Mutating a nanobody against a PD-(D/E)XK nuclease domain-containing protein from Prevotellaceae

Target sequence: MTDSYIVELKYCKSNTSDSQVQQLFRDAAAQVSRYAESNMVKELVKTTILHKLVVVYRGVDMVLCEELLEQ

Starting nanobody binder, numbered sequentially along the chain: QVQLQESGGGLVQTGGSLRLSCKASGRTSSLGSMAWSRQAPGKQREFVASISLKLGFTYYSGSVKGRFTVSRDNAKETVYLQMNDLKPEDSAVYYCAALNRITLGPREELYDYWGRGTQVTVSS

Folding the sequences together gives this model.
């Protein structure tokens, strides 16, 4: 055990614009950041390094896979 | 901290294949993603492919999707780029890059560690 991942996965239709994909990313990043502050996730961080990841699919293609920096 | 060494470049005919390797050494346990970029003479460097090291997600530029495959061998701390159906426009110096977090896609400016590159030349 060394690393833990919390992954927020979003899907959108194949005709979704790049700007709409970026808005989905921003919304997902806010959501996963809030989930990371839960008591359950804080318990997991005691023993691992927590990584927050957002993945966005547009149609069948992954168009974003980004780890959020913790400041 | 992290040193990257590419290998496997060379001369190949159109339609041929090559496999590039990038060996990472140093403080590699914190690496999150690795990527391949390429630069032809007189052109800007362009993104080719990337892979998340622990989760295995991959991302490809449109120009190589379907022809190139990026993969990792964890035991060897090596990332590969399998290049099939090569074309003269694939001729370039291919660079390996690495980053301590996951970012996939054409975001080369975020990568902190870079190799010296390996030349790929595709003859007609």
């Amino acid at each position: 055990m060394t690393d833990s991942y919390i992954v927020e996965l979003k899907y959108c239709k194949s005709n979704t614009s790049d700007s709409q994909v970026q808005q989905l990313f921003r919304d997902a990043a806010a959501q996963v950041s809030r989930y990371a502050e839960s008591n359950m996730v804080k318990e997991l961080v005691k023993t691992t390094i927590l990584h927050k990841l957002v993945v966005v699919y547009r149609g069948v293609d992954m168009v974003l896979c980004e780890e959020l920096l913790e400041q | 901290q992290v040193q990257l060494q590419e290998s496997g470049g060379g001369l190949v005919q159109t339609g041929g294949s090559l496999r590039l390797s990038c060996k990472a050494s140093g403080r590699t346990s914190s690496l999150g993603s690795m990527a391949w970029s390429r630069q032809a003479p007189g052109k800007q460097r362009e993104f080719v492919a990337s892979i998340s090291l622990k989760l295995g997600f991959t991302y490809y530029s449109g120009s190589v999707k379907g022809r190139f495959t990026v993969s990792r061998d964890n035991a060897k701390e090596t990332v590969y780029l399998q290049m099939n159906d090569l074309k003269p426009e694939d001729s370039a110096v291919y660079y390996c890059a690495a980053l301590n977090r996951i970012t996939l896609g054409p975001r080369e400016e975020l990568y902190d560690y870079w190799g010296r590159g390996t030349q790929v030349t595709v003859s007609s």

Every structure and outcome here is a computed prediction, not a laboratory measurement.

Q: Suppose S52A, F57M and R107K are introduced into the binder. What happens to its predicted binding?

A: It likely improves, and this mutant becomes the best design so far. Binder position 52 in CDR2 has no steady contact before or after. Nearby F57 rests against target L53, V55, M62 and C65, whereas M57 only grazes L53 and C65. In CDR3, K107 trades arginine's salt bridge with target E66 for a faint contact, while binder T103 now packs against E66. These mostly lighter contacts do not explain the gain, and no single mutation can be credited.

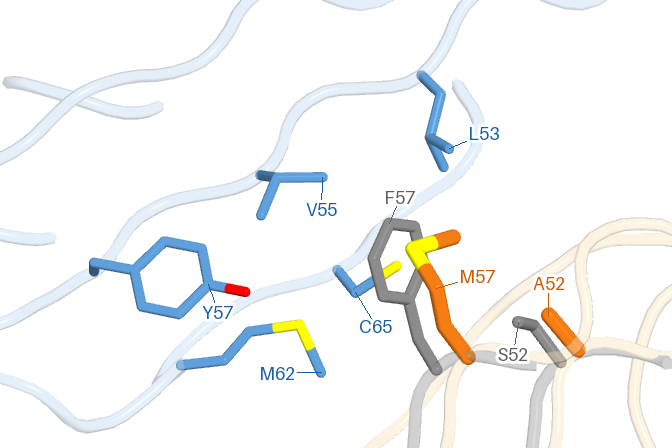
F57M and S52A near target L53, V55, Y57, M62 and C65, with old side chains gray, new ones orange and target residues blue. The close-ups each come from a single predicted structure, whose polar contacts are dashed; some don't hold up in repeat predictions, and the text doesn't count them.

Q: Do L55A, Y59V and L104V reduce the binder's predicted affinity?

A: Yes, it seems to fall sharply, and no reliable bound structure emerges. In the best design so far, L55 lies against target Y5, Y59 against target V63, and L104 against target C65, to which it also hydrogen-bonds backbone to backbone. Shrinking these side chains together may leave too little nonpolar surface in contact.

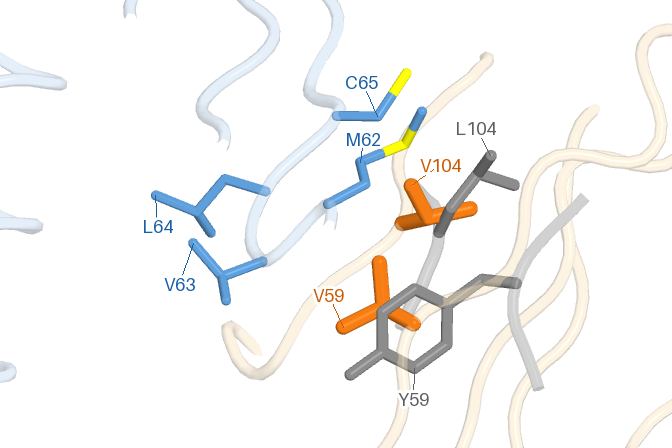
L104V and Y59V beside target M62, V63, L64 and C65.

Q: Does predicted binding get worse or better with L55I?

A: Worse, most likely. Both side chains reach from CDR2 to target Y5. Isoleucine is just as hydrophobic as leucine but branches closer to the backbone, so shape may matter here, though the contacts show no difference.

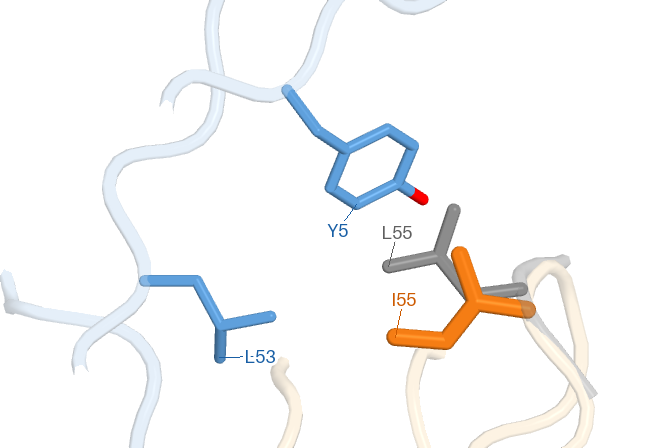
L55I with target Y5 and L53.

Q: What is the expected binding outcome of L55N, Y59W and K107R relative to the best design so far?

A: It is likely much impaired, and the binder cannot be placed with confidence. Asparagine puts a polar amide where leucine meets the ring of target Y5, and tryptophan adds bulk where tyrosine meets target V63. Either may be responsible. Arginine at 107 is a weaker suspect, since it pairs with target E66 in the starting design.

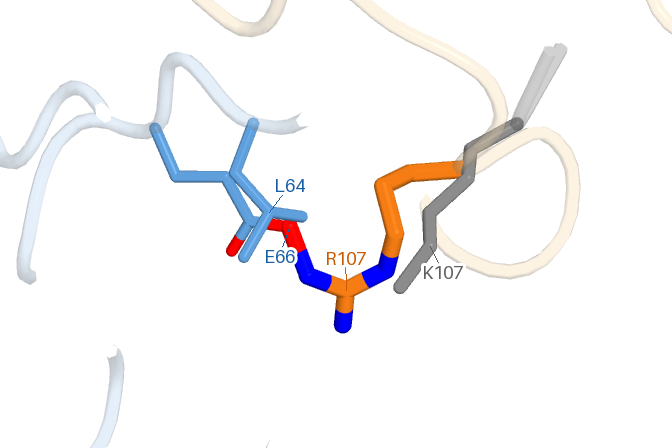
K107R near target L64 and E66.

Q: Should P106D go into an affinity-maturation round?

A: It is optional, as predicted binding seems unaffected, and P106 is kept. Neither proline nor aspartate at this CDR3 position holds a steady contact with the target, which probably explains why so different a side chain is tolerated.

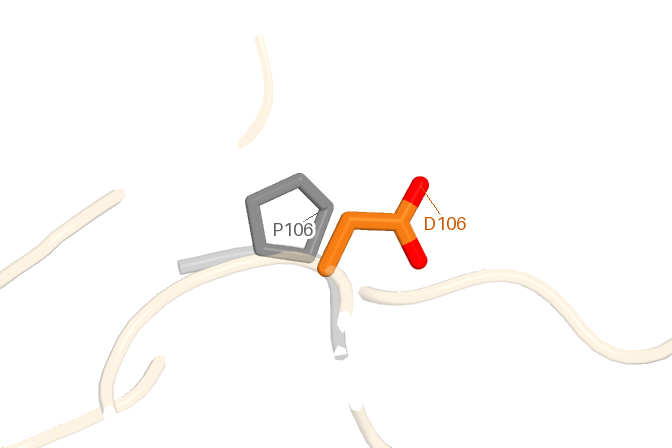
P106D, with no target residue close enough to be drawn.

Q: Suppose the binder receives T58N, I102Q and L104F. What happens to its predicted binding?

A: It probably weakens greatly, leaving no dependable model of the complex. T58 in CDR2 only brushes target M62, but I102 in CDR3 packs against target L53, and the backbones of I102 and L104 hydrogen-bond to target E67 and C65, respectively. A polar glutamine and a bulky ring could unsettle this pairing with the target's strand, although their effects cannot be separated.

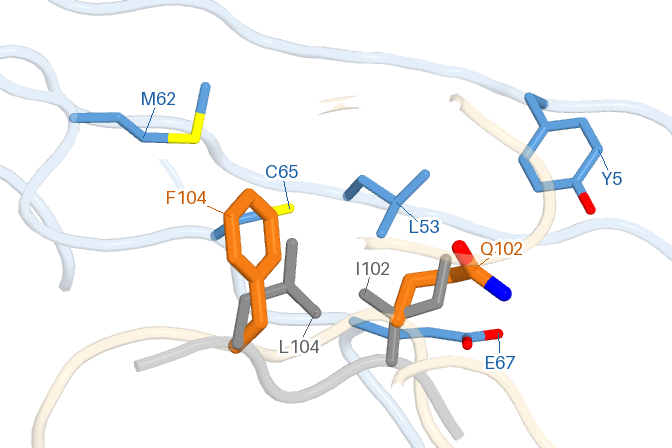
I102Q and L104F among target Y5, L53, M62, C65 and E67.

Q: Does I102F reduce the binder's predicted affinity?

A: Yes, it seems to drop steeply, and this mutation alone leaves the binding mode uncertain. Phenylalanine is hydrophobic too, so that property is not enough. Isoleucine's branched shape probably fits against target L53 and favors the extended backbone that bonds to target E67, while a large ring may not fit.

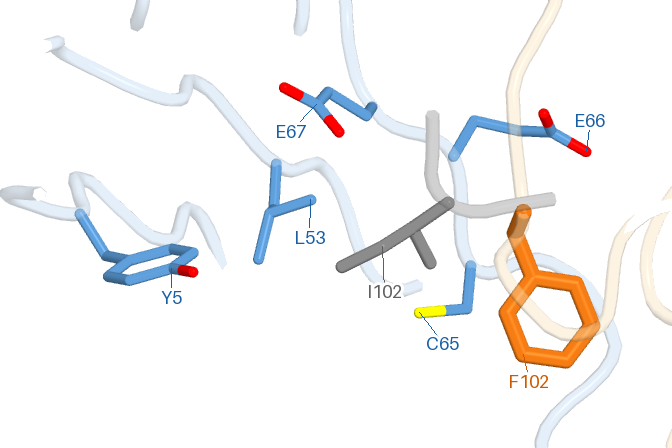
I102F with target Y5, L53, C65, E66 and E67.

Q: With L55M, is binding predicted to get worse or better?

A: Most likely worse. Methionine keeps the contact with target Y5 and also reaches target L53, so an extra contact is no guarantee of a gain. Its flexible chain may cost more to hold in place than leucine does.

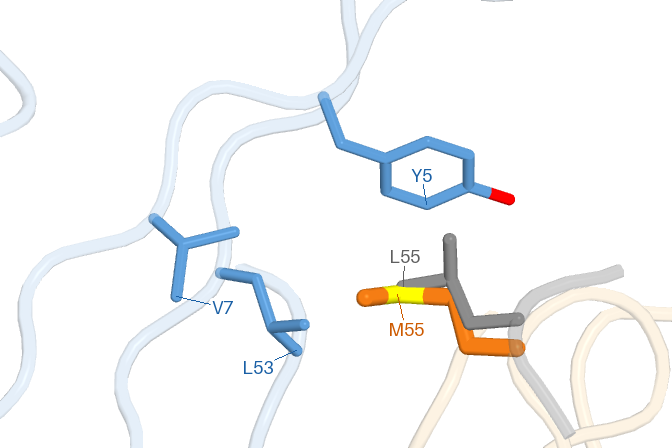
L55M near target Y5, V7 and L53.

Q: How is K107Y expected to bind relative to the best design so far?

A: Binding is likely impaired. Lysine lightly touches target E66, while tyrosine lies against target L64 instead. The new packing apparently does not make up for losing a positive charge near the glutamate.

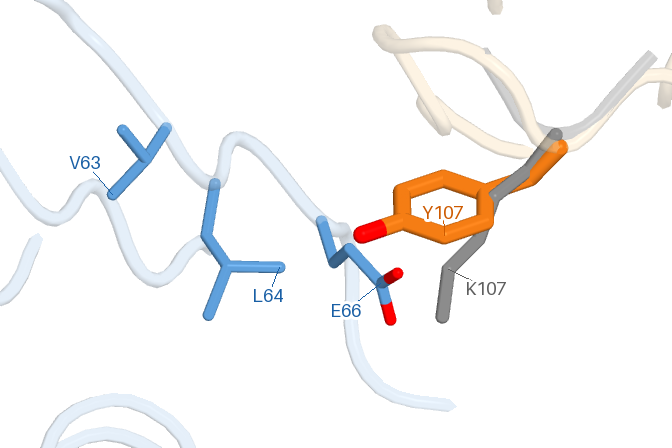
K107Y beside target V63, L64 and E66.

Q: Does Y59M belong in an affinity-maturation round?

A: Yes, it is predicted to boost binding, and this mutant becomes the best design so far. In CDR2, tyrosine packs against target V63, whereas methionine covers both M62 and V63. A slim, flexible, nonpolar chain may follow this stretch of strand better than a rigid ring. The gain comes even though binder T103 stops packing against target E66.

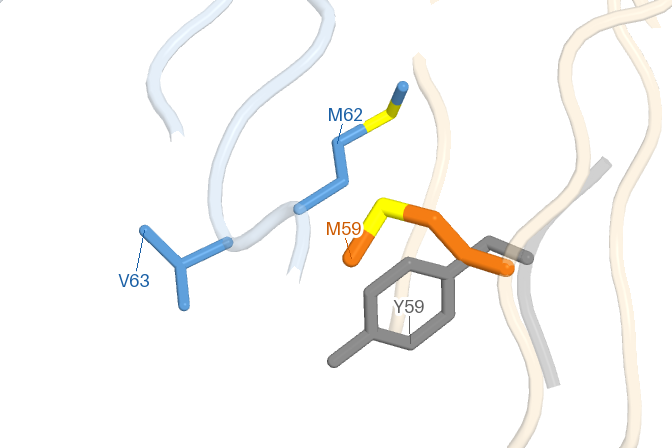
Y59M with target M62 and V63.

Q: Suppose M59Q, R101L and I102V are introduced together. What happens to predicted binding?

A: It probably weakens a great deal, with no convincing placement on the target. Glutamine brings polarity to the contact with target M62 and V63. Leucine removes the long, positive CDR3 side chain lying along target E67 and L69, and valine shortens the reach toward target L53. Any of these could contribute.

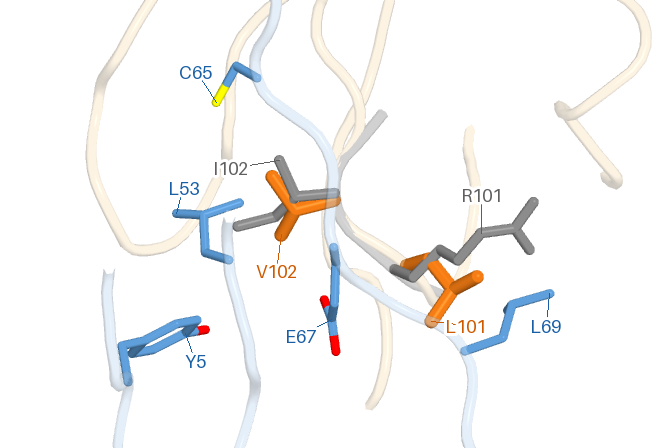
I102V and R101L laid onto the earlier design's pose, near target Y5, L53, C65, E67 and L69.

Q: Do M57E, R101F and T103I reduce the binder's predicted affinity?

A: Yes, it seems to decrease greatly, and no trustworthy complex is modelled. In the best design so far, M57 sits against target M62 and C65, a nonpolar spot likely to be unwelcoming to glutamate. R101F removes the positive charge beside target E67, while T103 only skims target C65. The blame cannot be pinned on one mutation.

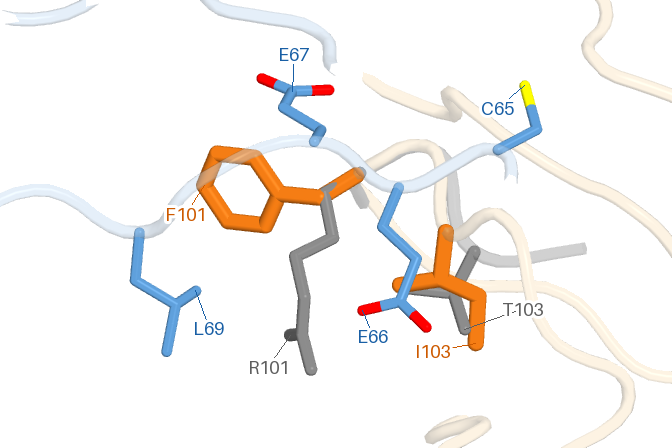
R101F and T103I laid onto the earlier design's pose, near target C65, E66, E67 and L69.

Q: Is predicted binding worse or better with L99I?

A: Worse, in all likelihood. Neither side chain at this CDR3 position steadily touches the target. However, binder K107, which packs against target E66 and forms a salt bridge with it in the best design so far, loses both interactions. L99 may therefore help indirectly by supporting the loop's shape.

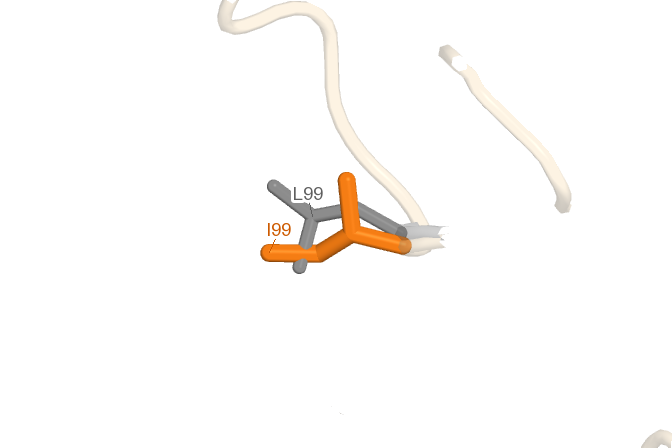
L99I, with no target residue near enough to be drawn.

Q: What binding outcome is expected from M59W, I102E and L104F, compared with the best design so far?

A: Binding is likely severely impaired, with no settled bound arrangement. Large rings replace the side chains that meet target M62, V63 and C65. Glutamate at 102 would bring a negative charge against nonpolar target L53 and close to acidic E67. Crowding and repulsion are both plausible causes.

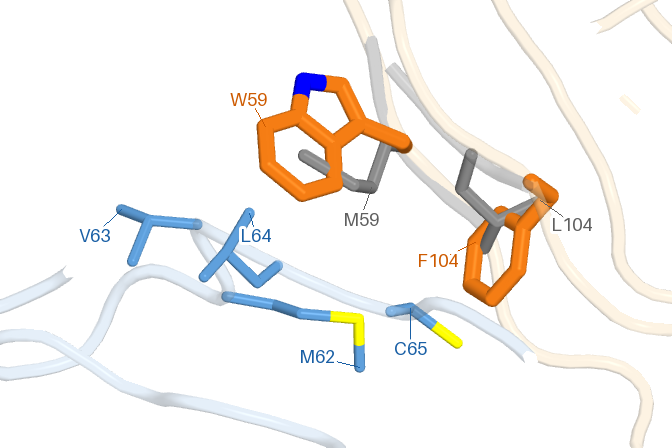
M59W and L104F laid onto the earlier design's pose, beside target M62, V63, L64 and C65.

Q: Should R101H, I102Q and L104Y go into an affinity-maturation round?

A: No, they seem to undermine predicted binding badly, leaving the binder's position in doubt. Histidine is shorter and usually uncharged, so it may replace arginine poorly along target E67 and L69. Glutamine is polar beside target L53, and tyrosine is bulky beside target C65. Every mutant that alters I102 fares this poorly, so the other mutations' effects may be masked.

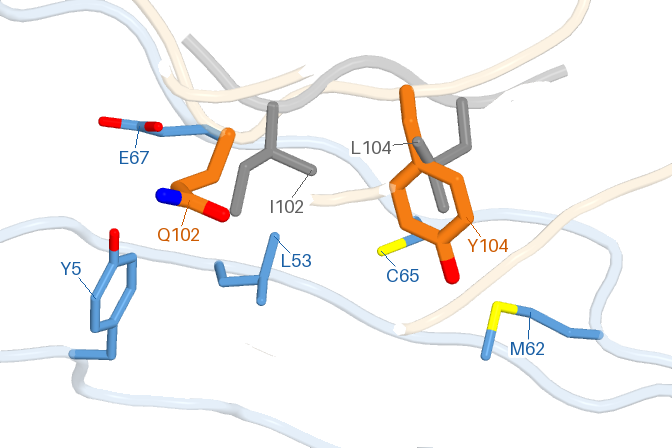
I102Q and L104Y laid onto the earlier design's pose, near target Y5, L53, M62, C65 and E67.

Q: Suppose L55F, M57L and K107R are introduced into the binder. What happens to its predicted binding?

A: Probably little changes, and the mutations are not kept. F55 touches target L53 as well as Y5, L57 holds target M62 but loses C65, and R107 preserves the salt bridge with target E66. Binder K54 and I102 now pack against target Y5, but K54 gives up its salt bridge with target D3. Gains and losses may cancel.

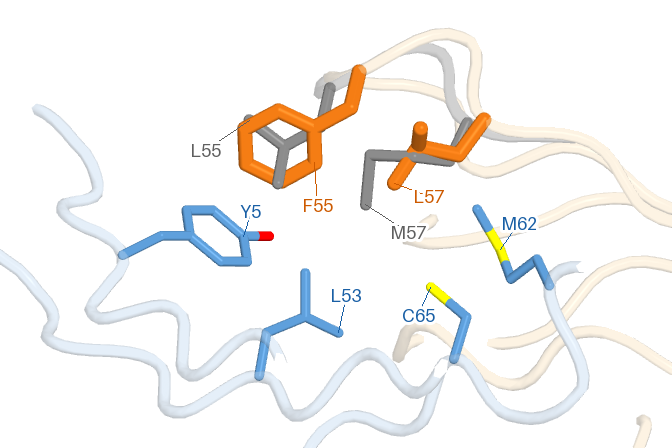
M57L and L55F with target Y5, L53, M62 and C65.

The best design overall is the Y59M mutant, which also carries S52A, F57M and R107K. It is predicted to bind far better than the starting nanobody, and its interface is modelled with moderate confidence.

Final sequence: QVQLQESGGGLVQTGGSLRLSCKASGRTSSLGSMAWSRQAPGKQREFVASIALKLGMTMYSGSVKGRFTVSRDNAKETVYLQMNDLKPEDSAVYYCAALNRITLGPKEELYDYWGRGTQVTVSS

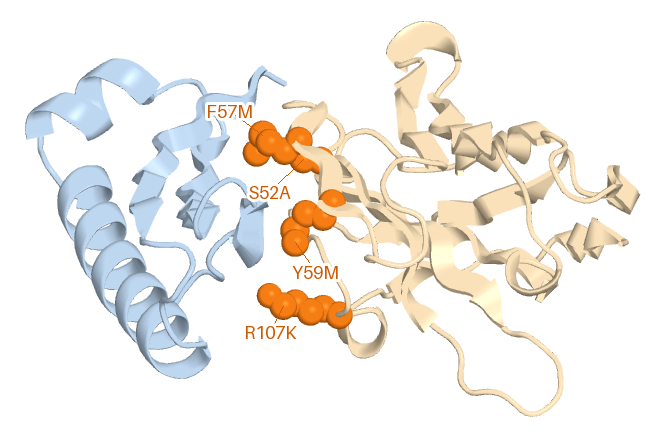
The whole final complex, with the target pale blue, the binder pale orange and side chains that differ from the start as orange spheres.

For this target, the predictions favor a CDR3 that pairs backbone to backbone with the strand holding target C65 and E67. Binder position 102 wants isoleucine against target L53. Leucine at 104 and arginine at 101 look worth keeping, though they are only ever changed alongside other residues. In CDR2, the predictions favor nonpolar side chains: leucine at 55 against target Y5, methionine at 59 over target M62 and V63, and methionine or possibly leucine at 57 beside target M62.

Positive residues complement the target's acidic ones, with lysine or arginine at binder 107 facing target E66. Binder K54 and framework K65 pair with target D3 and D61, although neither is tested by mutation. The predictions argue against phenylalanine at 102, tyrosine at 107, isoleucine or methionine at 55, and isoleucine at 99, away from the contact surface. Less certainly, they also discourage polar or acidic side chains at the nonpolar contacts, tryptophan at 59 and aromatic rings at 104.